User: How does a small helical binder grip a peptidyl-prolyl cis-trans isomerase at a site where greasy side chains lie among charges and exposed backbone?

Target: MEIKEKDFIEVNFTGKTQDGETFDSTLKEELDKIDPADGNKINPKPFIFCVGKDMFLKSLDKFLIGKEIGKKYSVKLKPEEAFGKRSPSLIQRVPIRLFHEQKIKPIMGTTLNFDGRIGKILIVSGGRVMVDFNHLLAGKDVQYEIEVIRKVEDTKEKIKALTDFLFKRELEFDLREKDKKIIFKVEKPLVEFLKLFNDKFKETLDLEIETEIINEPKEFSKNLSKENSENDKKSQQSL

Starting binder: MYFSPFALIAYAYEEFFELLEEIEEEEDKEKIYKLLKKFYKKIKKIKEQYANADISQGDFDIMLKKLEKLIKEYQ

The two are predicted to dock like this:
Amino acid sequence: MEIKEKDFIEVNFTGKTQDGETFDSTLKEELDKIDPADGNKINPKPFIFCVGKDMFLKSLDKFLIGKEIGKKYSVKLKPEEAFGKRSPSLIQRVPIRLFHEQKIKPIMGTTLNFDGRIGKILIVSGGRVMVDFNHLLAGKDVQYEIEVIRKVEDTKEKIKALTDFLFKRELEFDLREKDKKIIFKVEKPLVEFLKLFNDKFKETLDLEIETEIINEPKEFSKNLSKENSENDKKSQQSL
Amino acid sequence: MYFSPFALIAYAYEEFFELLEEIEEEEDKEKIYKLLKKFYKKIKKIKEQYANADISQGDFDIMLKKLEKLIKEYQ
Repeated sequence: MEIKEKDFIEVNFTGKTQDGETFDSTLKEELDKIDPADGNKINPKPFIFCVGKDMFLKSLDKFLIGKEIGKKYSVKLKPEEAFGKRSPSLIQRVPIRLFHEQKIKPIMGTTLNFDGRIGKILIVSGGRVMVDFNHLLAGKDVQYEIEVIRKVEDTKEKIKALTDFLFKRELEFDLREKDKKIIFKVEKPLVEFLKLFNDKFKETLDLEIETEIINEPKEFSKNLSKENSENDKKSQQSL
Repeated sequence: MYFSPFALIAYAYEEFFELLEEIEEEEDKEKIYKLLKKFYKKIKKIKEQYANADISQGDFDIMLKKLEKLIKEYQ
């Protein structure tokens, strides 16, 4: 069975730099090789995504179209096919005063969170700190090992894959297949947020989003508290 | 170092949702404006970091366009 654009597929993958360092994987044994000092306590699982719909690297989407279910692939990517070329304009001087104000000592070779941007300290000299704001993998050749496990056919499974990809949350929904509608049961602020994704759901699933506002107060013991596993990335040092 | 670009996009959406919740409960329009401007600048900087990557910029653009509309409402 050949993979087509708009198919939902389940894959295992491992991404490595040219130097053999794993930077991303759906496999726990590969993730265990990554430095635990980053506080990365992810419970990985196979990745379900819609092929050709901006849920993976574009080069990998193109590669996978026409490939077979149940096979393994190895793909080498140049920077322009992965995380891009380095840009000199993203190497910037930061006054050392800003580090002192946050009581942070800038140390060459370390990575800090600068209000949402990850930057690597290159040089500490005088009153200036040179910070590299290029993507950590910019300028690097990478290799992906991809196992195509199966084609996903169940519409509810596809919806869950999209909501997991977009929101990192399980959302309660009713599926009205005859009407081609997904009815999400959400609190009022989520109504406007979900409208941002109407086109995505239409393009991938041919379903329109509707909402049903929940009027009940939140309870202390929510069954949906499974979303708290991402707090490790929020523990990175910030300026 | 572990890096998943799509987890970072999902984190940005989660922060955006939290911002939308916060401004709905906030009555001080100047405070709302400052929160929106701060988040707008944050998303623009993250998008710049990904500018050369082989991924769609569509998610960042969705957030930025909605933020531009909200900022205009609270100017």

Reply: It has to cover the nonpolar patches while offering partners to the polar groups it buries. Every structure and binding outcome here is computed, not measured. Each design is compared with the parent sequence, the best so far, and edits always name binder residues.

User: What affinity change is expected for E24->D + A53->V?

Reply: A predicted increase. In a binder loop, V53 keeps alanine's contact with target F83 and also reaches H135. The shorter D24, on the first helix, keeps the salt bridge to target K188 but leaves P189. Extra nonpolar contact from valine may help, though the edits are not separated. Both enter the parent sequence.

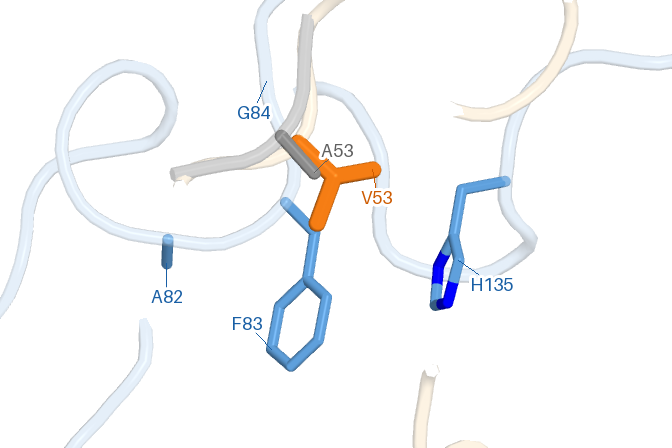
A53->V near target F83 and H135, with the old side chain gray, the new one orange and target residues blue. Only one of the repeated predictions is pictured each time, with dashes for its possible hydrogen bonds; the description keeps to bonds found in a majority of the models.

User: What would P5->H + K42->R + D54->M + I62->V do to binding strength?

Reply: Weaken it, by prediction. The binder moves, and loop residue M54 keeps its backbone bonds to target K58 and A82 but loses aspartate's hydrogen bonds to S59. H5 only grazes target F83, while R42 and V62 preserve the old contacts. The lost polar bonds are a plausible cause, so the parent sequence stays.

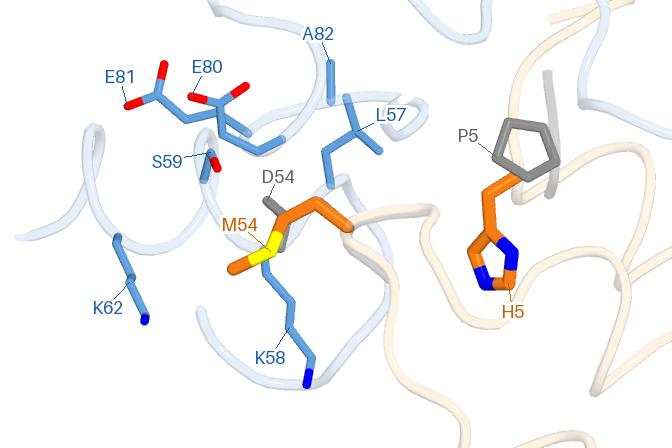
D54->M and P5->H, with target K58, S59 and A82.

User: True or false: M1->Q + S4->E + L8->A + F16->M would cost the binder some binding.

Reply: False; it is predicted to gain. The binder resettles, with Q1 hydrogen bonding to target S25 and K168. Where serine only skimmed target D24, E4 bonds to it through the backbone, touches F83 and bonds to H135. A8 gives up a marginal contact, and M16 still meets target L196. A better anchored N-terminal loop may explain the gain. All four edits carry forward.

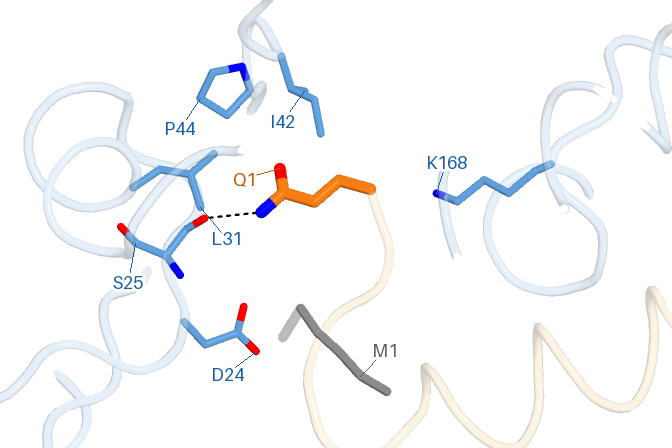
M1->Q near target S25 and K168, with the old binder overlaid on the new pose.

User: Quick check on F3->R + P5->I + F6->K + S56->Y: gain, loss or wash?

Reply: A large predicted loss. R3 forms a salt bridge with target D24 but abandons F13, T26 and F47. K6, starting the first helix, retains target F165 but loses M55 and F56. I5 trades target L57 for H135, and Y56 trades target D54 for F165. Charges probably substitute poorly for rings on these greasy surfaces.

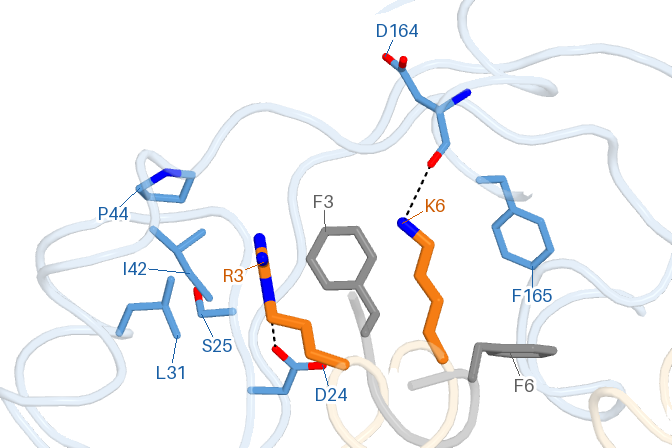
F3->R and F6->K, with target D24 and F165.

User: What is the expected affinity change for Y2->W + E4->M?

Reply: None to speak of is predicted. W2 lies against target K168 as tyrosine does. M4 loses the hydrogen bond to target H135, adds F23 and keeps the backbone bond to D24, suggesting that glutamate's side chain is replaceable. The parent sequence is unchanged.

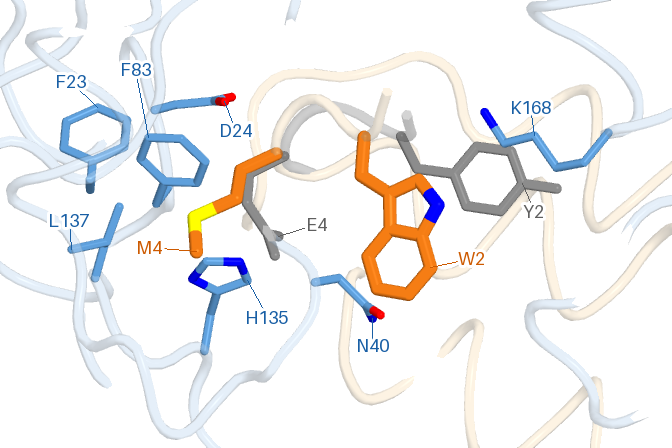
E4->M and Y2->W, with target F23, H135 and K168.

User: How would E4->H + F17->L + L20->H + V53->W affect binding?

Reply: They are predicted to weaken it greatly. H4 loses the backbone bond to target D24, along with F83 and H135. On the first helix, L17 holds only target L190, and H20 merely brushes F193. W53 adds target H135, but the binder is displaced. Several contacts erode together, so no single edit can be blamed.

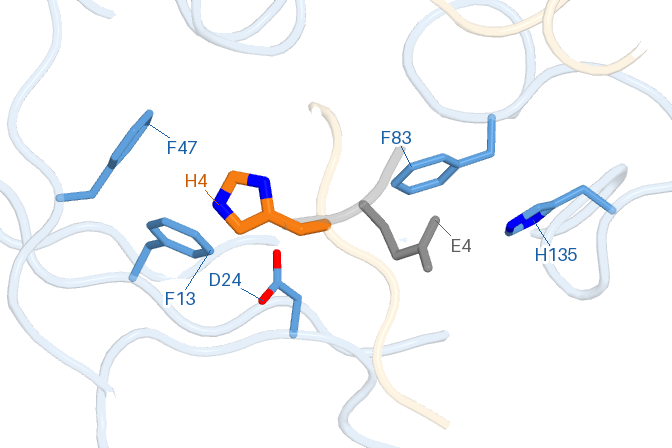
E4->H near target D24, F83 and H135.

User: True or false: P5->L + D54->W would sacrifice some binding.

Reply: True, and the predicted loss is large. W54 has no lasting contact, forfeiting the whole network with target K58, S59, E81 and A82. L5 leaves target L57 and F83 for F56 as the binder shifts. The bulky indole probably cannot fit where aspartate does, and losing proline may also loosen the N-terminal loop.

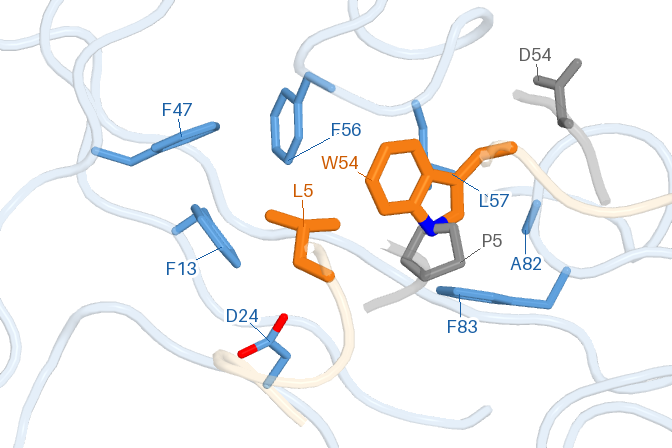
D54->W and P5->L, with target F56, L57, A82 and F83.

User: Gain, loss or wash for F17->S + Q49->M?

Reply: A predicted loss. F17 spans target R169, P189, L190 and F193, whereas little serine reaches only F193. On the second helix, M49 touches target R117 and I118 but cannot reproduce glutamine's hydrogen bonds to the backbone of I118 and F133. Either sacrifice could matter.

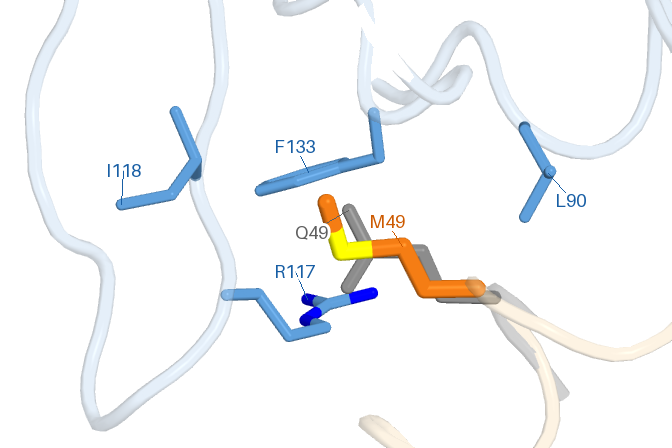
Q49->M beside target R117, I118 and F133.

User: What affinity change should I expect from Y2->A + M16->Y + E21->N + D54->Y?

Reply: A large predicted decrease. Y54 still rests against target K58, E81 and A82, but aspartate's hydrogen bonds are gone. A2 loses target K168, Y16 moves from L196 to F193, and N21 drops a bond to S221. Position 54 is a likely contributor, since every replacement so far disrupts its bonding.

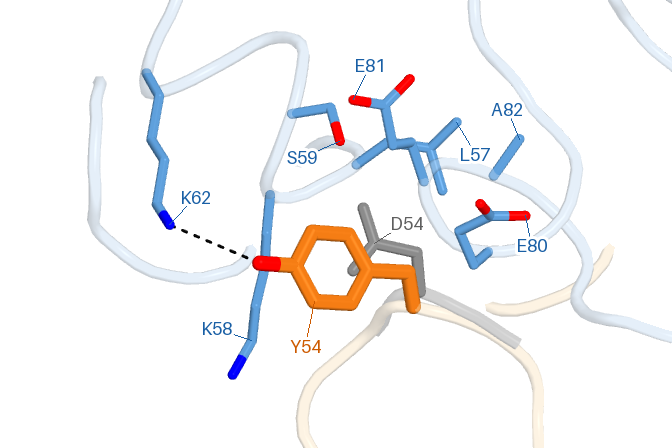
D54->Y among target K58, S59, E81 and A82.

User: What, if anything, would Y2->S + Y13->M + F17->L + L36->A do to binding?

Reply: Probably nothing, the predictions say. M13 exchanges target L196 for F167 while keeping F193 and F197. L17 this time covers target F167, R169, L190 and F193, so an aliphatic chain can apparently serve here. S2 only skims target K168, and position 36 is off the interface. These edits are not kept.

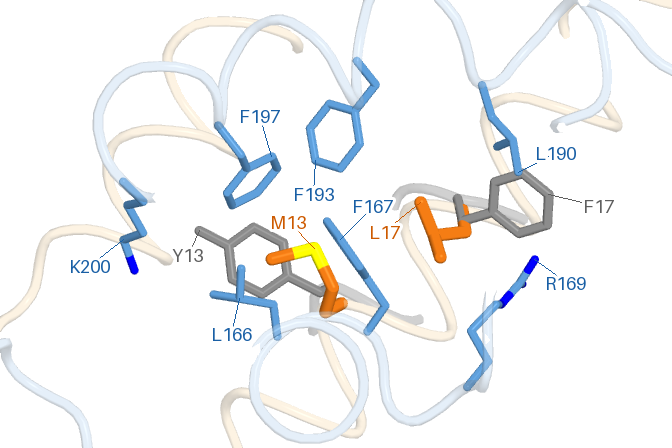
F17->L and Y13->M, with target F167, L190, F193 and F197.

User: True or false: F6->L + M16->I + E48->S would cost some binding.

Reply: True, a loss is predicted. L6 keeps target M55, F56 and F165, swapping target D54 for F47. I16 only grazes target L196, which methionine contacts properly, and position 48 is marginal either way. Branched side chains may fill these spaces less well, but the contacts give no clear explanation.

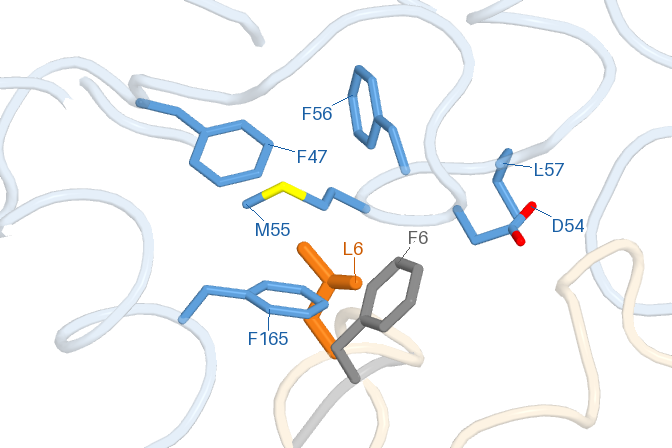
F6->L among target F47, M55, F56 and F165.

User: Quick check on F3->Y + Y11->H + M16->Y + N52->E: gain, loss or wash?

Reply: A predicted wash. Y3 preserves the ring's contacts with target F13, D24, T26 and F47, adding a hydrogen bond to the backbone of target K45. Y16 touches target F193 as well as L196, H11 loses D232, and E52 remains peripheral. Small gains and losses may cancel, and the parent sequence stands.

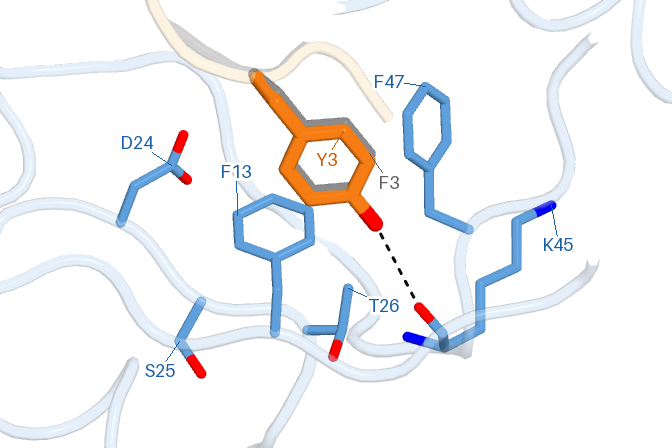
F3->Y with target F13, T26, K45 and F47.

User: What is the expected affinity change for F17->E + E25->D + Q49->W?

Reply: A large predicted decrease. E17 makes a salt bridge with target R169 but leaves P189, L190 and F193. W49 keeps contact with target R117 and still bonds to I118 and F133, while D25 loses only faint contacts. The binder also moves. As with serine, a polar residue at 17 probably leaves the greasy patch poorly covered.

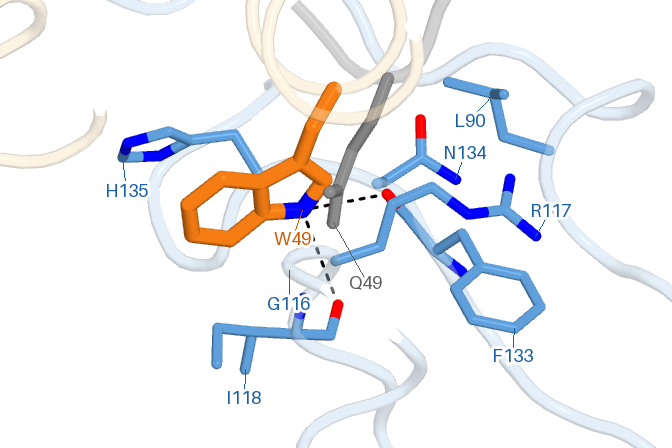
Q49->W beside target R117, I118 and F133.

User: How would binding strength respond to E4->Q + E21->R?

Reply: Hardly at all, by prediction. Q4 reproduces glutamate's contacts with target D24, F83 and H135, so the charge seems dispensable. On the first helix, R21 turns a repulsion from target E187 into a salt bridge, but now sits near the positive R169. One unfavorable pairing seemingly replaces another, and neither edit is kept.

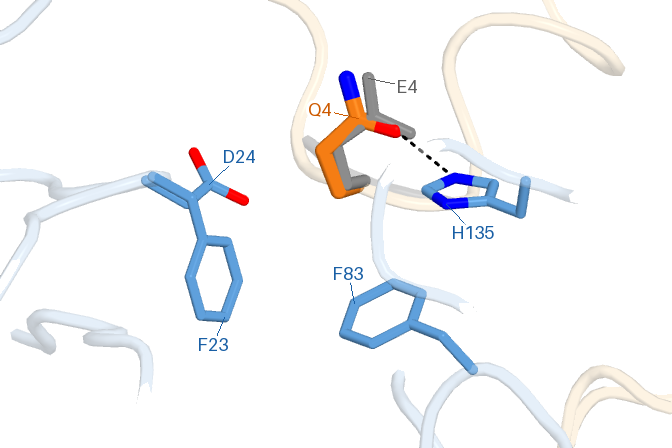
E4->Q near target D24, F83 and H135.

User: True or false: Y2->I + V53->A would give up some binding.

Reply: True, binding is predicted to fall. I2 leaves target K168 and only brushes D24, while A53 still touches F83 with a smaller side chain. Since serine at 2 is tolerated in another design, losing valine's bulk may matter, though the contacts do not settle it.

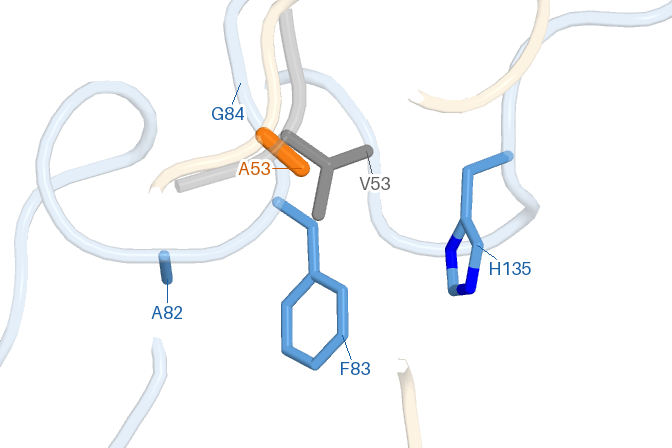
V53->A beside target F83 and H135.

User: Gain, loss or wash for E14->D + E18->K?

Reply: A predicted wash. On the first helix, D14 escapes the like charge of target D232 and touches K168. K18 loses glutamate's glancing contacts with target S225 and S229. These positions seem to contribute little, and the parent sequence stays.

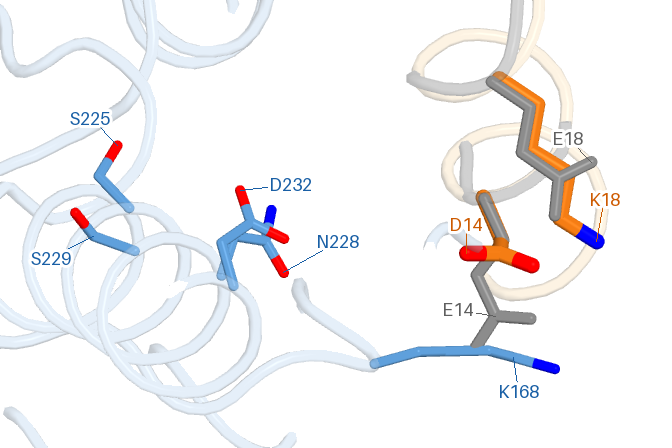
E14->D and E18->K, with target K168, S225, S229 and D232.

User: What affinity change is expected for Y13->M + G58->E + K66->Y?

Reply: A predicted increase. On the third helix, E58 makes a salt bridge to target K200 where glycine had no contact. Y66 replaces lysine's salt bridge to target E192 with a hydrogen bond, keeps L196 and adds F193. M13 again trades target L196 for F167. It also appears in a neutral design, which hints that the third helix supplies the gain, without proving it. All three edits are kept.

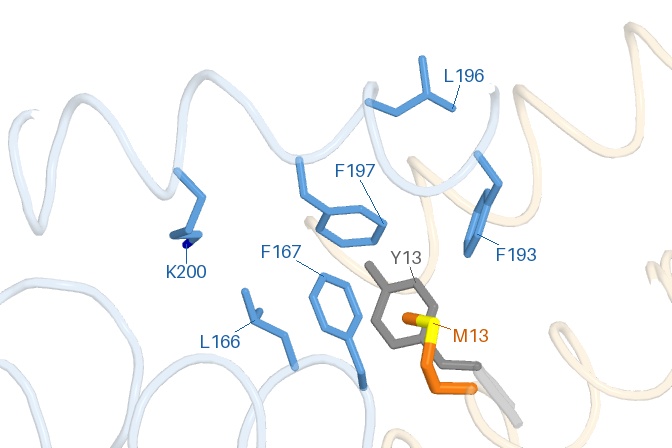
Y13->M among target F167, F193, L196 and F197.

User: Which design comes out best overall?

Reply: This one, predicted to bind far better than the start, with a confidently modelled interface. It carries M1->Q + S4->E + L8->A + Y13->M + F16->M + E24->D + A53->V + G58->E + K66->Y.

Final binder: QYFEPFAAIAYAMEEMFELLEEIDEEEDKEKIYKLLKKFYKKIKKIKEQYANVDISQEDFDIMLKYLEKLIKEYQ

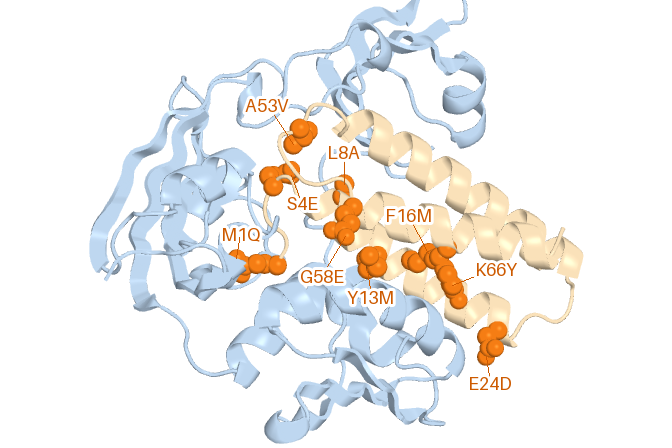
The final complex, with the target pale blue, the binder pale orange and side chains that differ from the start as orange spheres.

User: So what does this target want from a binder?

Reply: The predictions favor nonpolar cover for its greasy patches: an aromatic ring at binder position 3 against target F13 and F47, phenylalanine at 6 against M55, F56 and F165, and hydrophobic side chains at 13, 16, 17 and 20 around F193. Binder P5 and V53 suit target F83.

They also favor well placed polar groups: binder D54 bonding to target K58, S59 and A82, Q49 to the backbone of I118 and F133, and position 4 to target D24 through its own backbone. Binder E58 and Y66 add partners for target K200 and E192.

Most of this is inferred from combined edits, but the predictions argue against replacing binder D54 or P5, putting polar residues at 17, or trading the rings at 3 and 6 for charges, even when a salt bridge results.